Engineer: The target is a DUF1307 domain-containing protein from Breznakia: MKKTIIGLLLCLILVGCSGSSNKTVCTFSKGSDSYEITITEDREKIGHVNYTITSVDEQYKDLKEDDVKSFETLMQQQVDGKKGIEIEVDAKDDALSITFKLDIQKLDTIPDVLLNSGKSLDELKVMTVKDFKKTLENEGATCK

The starting nanobody, numbered sequentially along its chain, is: EVQLVESGGGLVQAGGSLRLSCVASGIDVENYFAAWYRQPPGNERDWVATILGGRTRYADSVKGRFTVSRDNAKNTLYLQMNSLEPEDTATYYCWDFVGSIWGQGTLVTVSS

Analyst: However plausible they seem, all the structures and binding effects here are computed, not measured.

Engineer: What do F33G in the binder's CDR1 and R57P in its CDR2 do?

Analyst: The pair ranks lower. Neither design has a reliable placement on the target, so contacts can't explain why. Glycine removes an aromatic ring, while proline removes a charge and constrains the backbone; either could be costly.

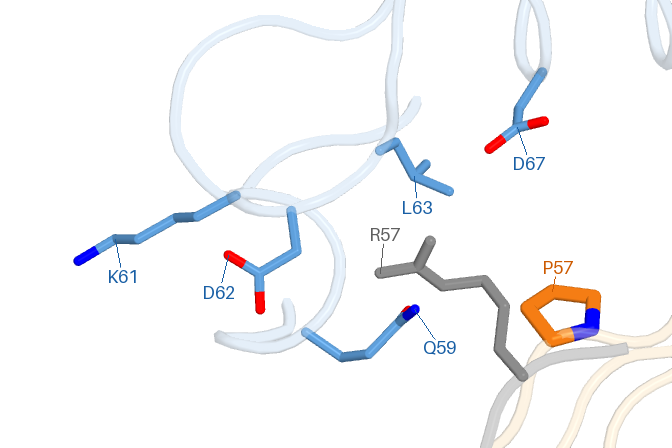
R57P near target Q59, K61, D62, L63 and D67, with the old side chain gray, the new one orange and target residues blue. The close-ups each come from a single predicted structure, whose polar contacts are dashed; the description keeps to bonds found in a majority of the models.

Engineer: How about L52F and R57N in CDR2, with G99Y in CDR3?

Analyst: Predicted affinity falls. The binder gains aromatic bulk and loses a positive charge, but its placement stays uncertain and the effects can't be separated.

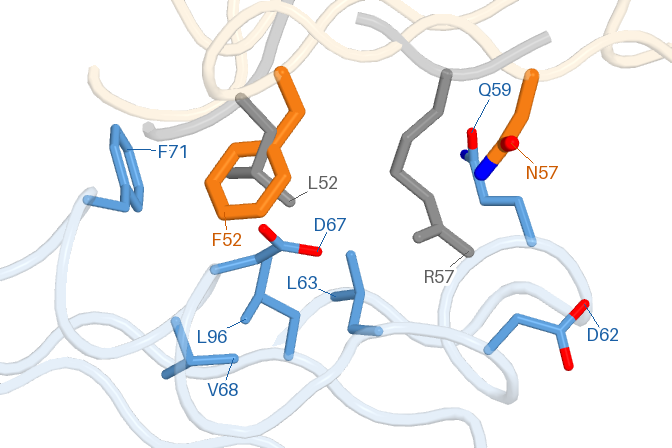
L52F and R57N with target Q59, L63, D67, F71 and L96.

Engineer: And N31G, R55I and V98D, one in each CDR?

Analyst: That is a predicted loss, again without dependable contacts to explain it. The set makes the binder more negative and may loosen CDR1.

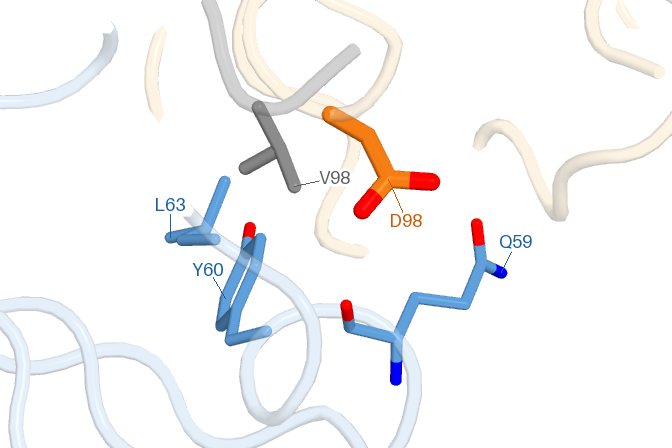
V98D near target Q59, Y60 and L63, with the old binder overlaid on the new pose.

Engineer: What happens with R57K and V98T?

Analyst: The ranking is about level, so the starting design remains the parent sequence. Lysine keeps the charge and threonine keeps valine's branched shape, which may be why. The binding geometry is still unresolved.

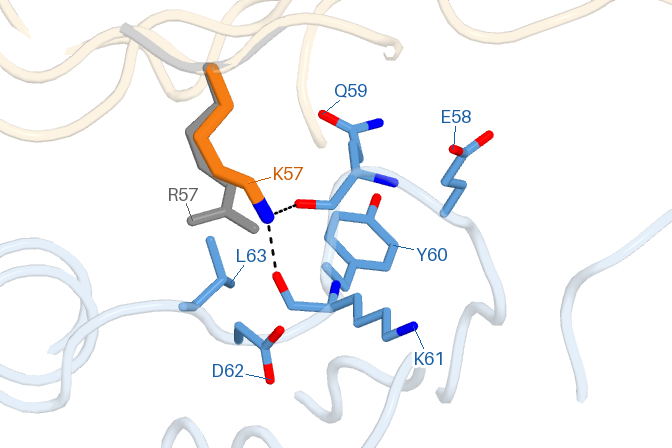
R57K beside target E58 through L63, with the old binder superimposed on the new pose.

Engineer: And G99D alone?

Analyst: Predicted affinity is essentially unchanged, and the substitution isn't kept. CDR3 appears to tolerate an acid here, though what it faces is unclear.

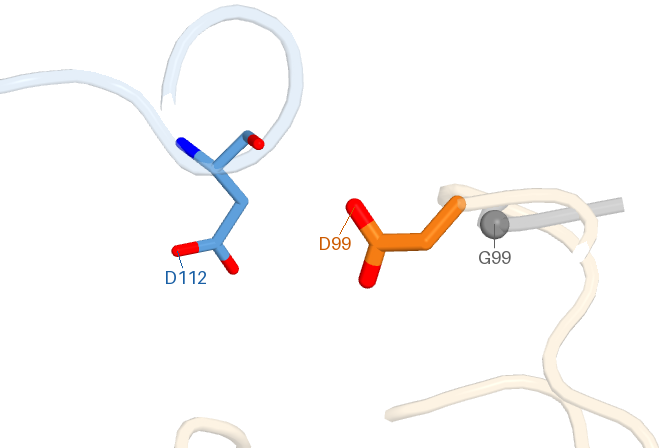
G99D with target D112.

Engineer: What does R57E do?

Analyst: It is computed to be unfavorable. There are no trustworthy contacts, but this trial isolates a charge reversal. Every variant so far that removes that positive charge ranks lower, whereas the one with lysine holds level, suggesting that binder position 57 prefers a cation.

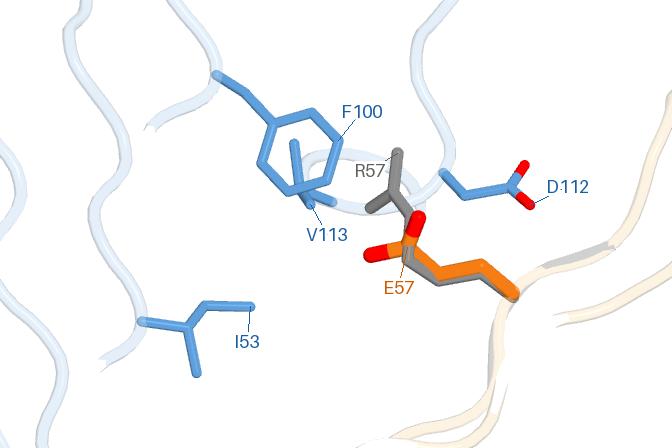
R57E with target I53, F100, D112 and V113, the old binder laid over the new pose.

Engineer: How do G53R and R57G in CDR2 fare with F97Y in CDR3?

Analyst: The set ranks lower, so the parent sequence stands. With the placement still in doubt, contacts offer no explanation. An arginine at binder position 53 may not make up for the one removed at 57, but its bulk or the added hydroxyl at 97 could also matter.

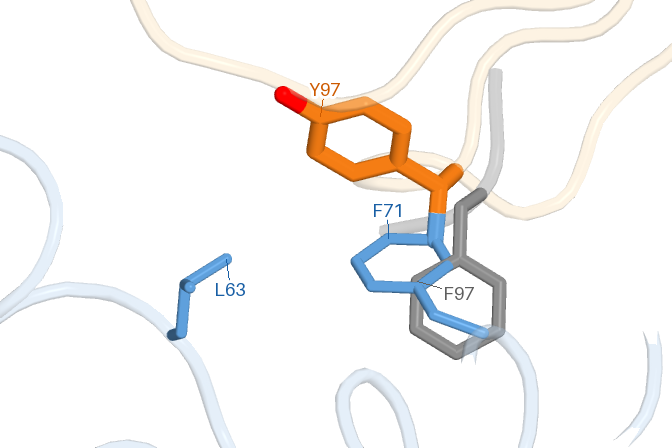
F97Y with target L63 and F71, the old binder overlaid on the new pose.

Engineer: What about F33I in CDR1 with F97M in CDR3?

Analyst: This ranks higher and becomes the parent sequence. The binder now has a credible placement: its I33 rests against target Y60, F71 and L96, and its M97 against target I53, S55 and I98. Branched or flexible hydrophobic chains may fit this largely nonpolar surface better than rigid rings, though neither substitution can take the credit alone.

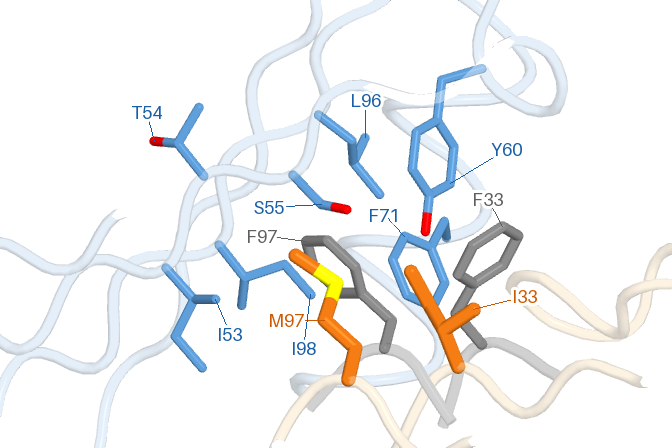
F97M and F33I among target I53, S55, Y60, F71, L96 and I98.

Engineer: From there, how does M97N fare?

Analyst: Predicted affinity falls. Methionine's contacts with target I53, S55 and I98 disappear, and asparagine finds no lasting partner. It is probably too short and polar for that patch.

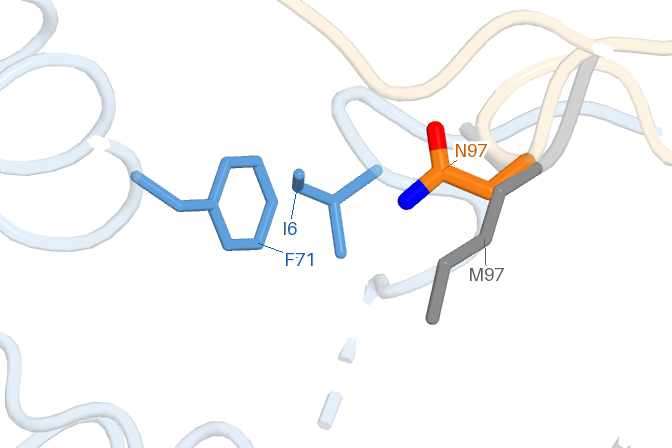
M97N with target I6 and F71, the old binder overlaid on the new pose.

Engineer: And T50H and G53W in CDR2, plus V98R in CDR3?

Analyst: They bring a large predicted loss, and the placement becomes uncertain again. In the parent sequence, T50 hydrogen-bonds to target Q59, G53 grazes target F71 and L74, and V98 sits against target F100, D112 and V113. Histidine could disrupt the hydrogen bond, tryptophan could crowd the helix, and arginine could bring charge into a partly nonpolar site. Any of these might contribute.

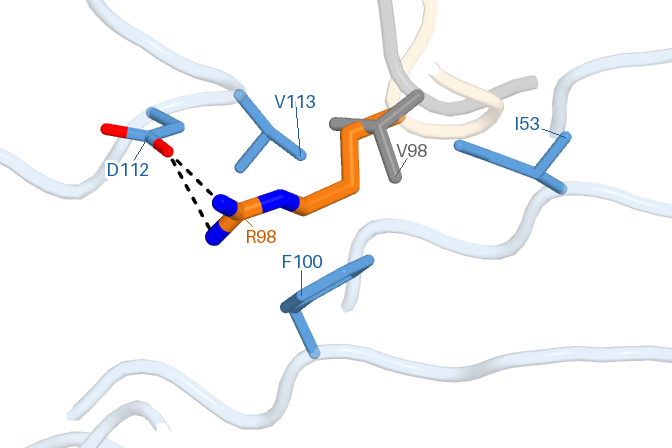
V98R with target I53, F100, D112 and V113.

Engineer: What comes of G26I, L52M and S100G, spread across the three CDRs?

Analyst: The ranking hardly moves, so none is kept. Binder position 26 only brushes target L115 either way. M52 retains leucine's contacts with target L63 and F71 and adds L96. G100 keeps the backbone hydrogen bond to target K30, but loses serine's packing there and its hydrogen bond to target Y35. Elsewhere, binder M97 gains target L96, while binder V98 loses target V113. Small gains and losses may cancel.

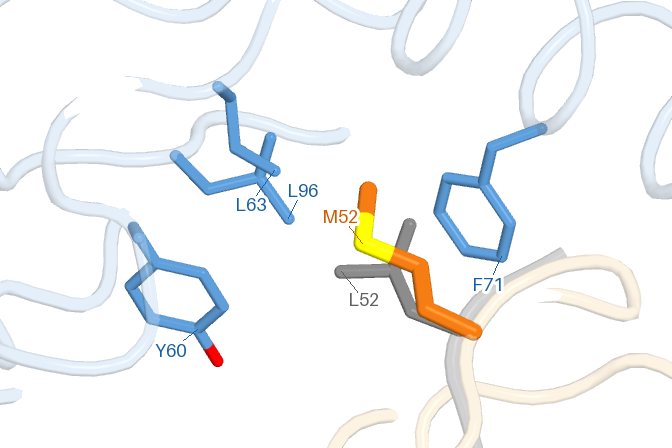
L52M with target Y60, L63, F71 and L96.

Engineer: What about L52F, V98F and G99Y together?

Analyst: Predicted affinity rises sharply, making this the parent sequence. The binder shifts. Where L52 meets target L63 and F71, F52 lies along D67, S70 and F71. Binder position 98 moves from target F100, D112 and V113 toward M75, Q78 and V79. Y99 leans on target D112, whereas glycine only skims target N116. Binder I33 trades target Y60 and L96 for L74 and M75, and binder N31 replaces packing against target Q78 with a backbone hydrogen bond.

The rings plausibly cover the target helix more fully. Yet L52F and G99Y also appear in the lower-ranking set with R57N, so their value may depend on the surrounding sequence, and V98F's own contribution isn't isolated.

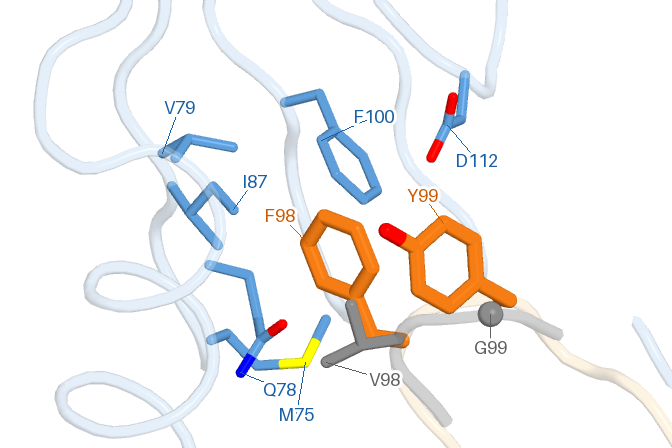
V98F and G99Y with target M75, Q78, V79, F100 and D112, the old binder superimposed on the new pose.

Engineer: How does Y32S in CDR1 compare?

Analyst: It is a predicted gain and is carried forward. Both residues make only glancing contact with target L74, so the contacts don't explain it. A small polar side chain might help the loop settle, but that is conjecture.

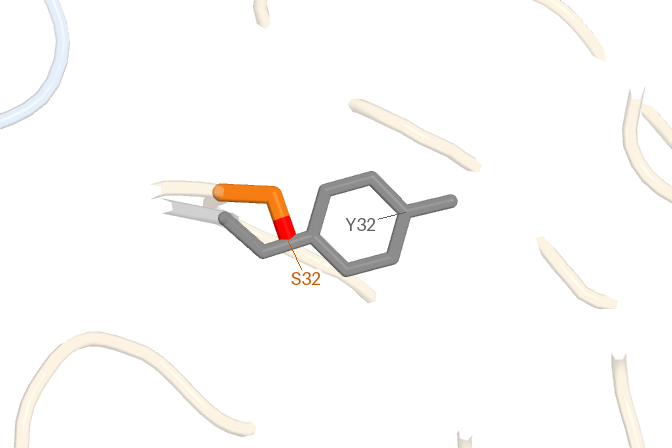
Y32S, with no target residue close enough to be drawn.

Engineer: And R55K in CDR2?

Analyst: It is computed to be about neutral, so arginine stays. R55 lies against target D66 and forms a salt bridge with D67. Lysine bridges to both acids and hydrogen-bonds to target S70 and the D66 backbone. The extra bonds bring no clear benefit, suggesting that the shared positive charge matters more.

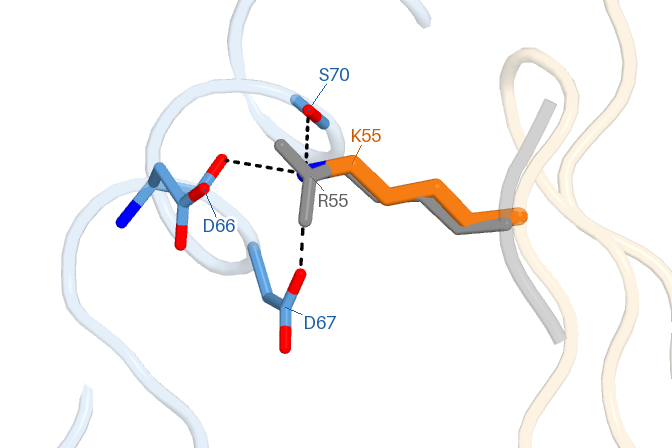
R55K with target D66, D67 and S70.

Engineer: What do I33Y, F52Y and R55G do?

Analyst: That design ranks far lower. Binder Y33 keeps target F71 and hydrogen-bonds to Q59, but gives up isoleucine's contacts with L74 and M75. Y52 hydrogen-bonds to target D67 and touches L74, losing phenylalanine's contacts with S70 and F71. G55 has no stable partner in place of the target acids. Binder R57 also loses its salt bridge to target D67, Y37 its packing against target D57, and M97 its contact with target M75. The new hydrogen bonds seemingly can't repay the lost packing and charge pairing, though the blame can't be divided.

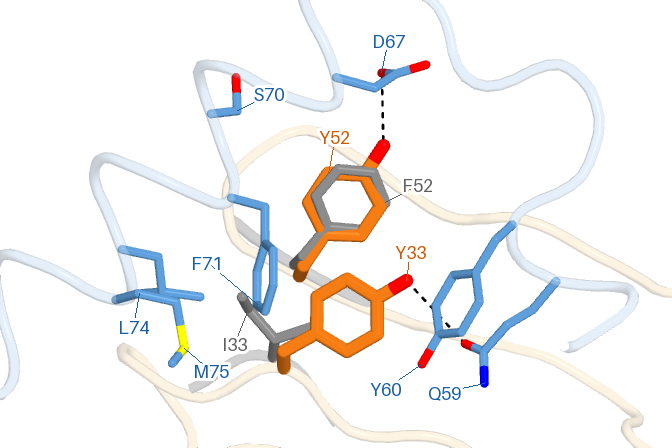
F52Y and I33Y with target Q59, D67, S70, F71, L74 and M75.

Engineer: Which design ranks highest overall?

Analyst: The one carrying Y32S, F33I, L52F, F97M, V98F and G99Y, which ranks far above the start and has a confidently modelled interface: EVQLVESGGGLVQAGGSLRLSCVASGIDVENSIAAWYRQPPGNERDWVATIFGGRTRYADSVKGRFTVSRDNAKNTLYLQMNSLEPEDTATYYCWDMFYSIWGQGTLVTVSS

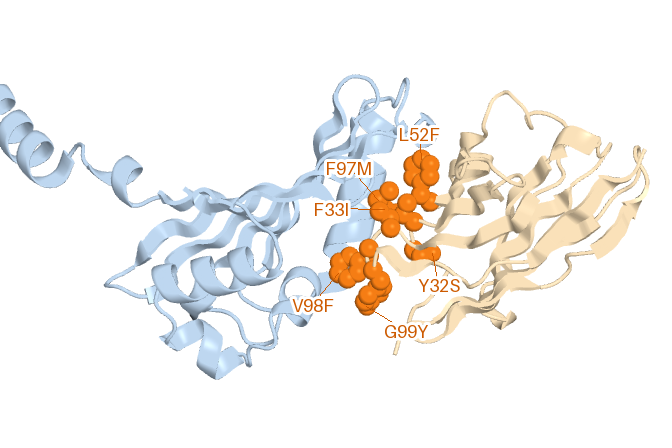
The final complex, with the target pale blue, the binder pale orange and side chains that differ from the start as orange spheres.

Engineer: So what does this target want from a binder?

Analyst: The predictions favor a hydrophobic center. Binder I33 and M97 supply nonaromatic side chains against target F71 and M75, with M97 also reaching Y60, L96 and I98. Aromatics flank them, favored as a group: F52 by target S70 and F71, F98 by target M75, Q78 and V79, and Y99 by target D112.

Around that center, the predictions favor positive side chains at binder 55 and 57, facing target D67, and serine over tyrosine at binder 32. Binder T50 and framework Y37 hydrogen-bond to target Q59, while framework W47 rests against target E58 and Q59, although those framework positions are untested.

The clearest things to avoid are an acid at binder 57 and a short polar residue at 97. Combined substitutions also caution against bulk at 50 and 53 with arginine at 98, and against tyrosines at 33 and 52 with glycine at 55.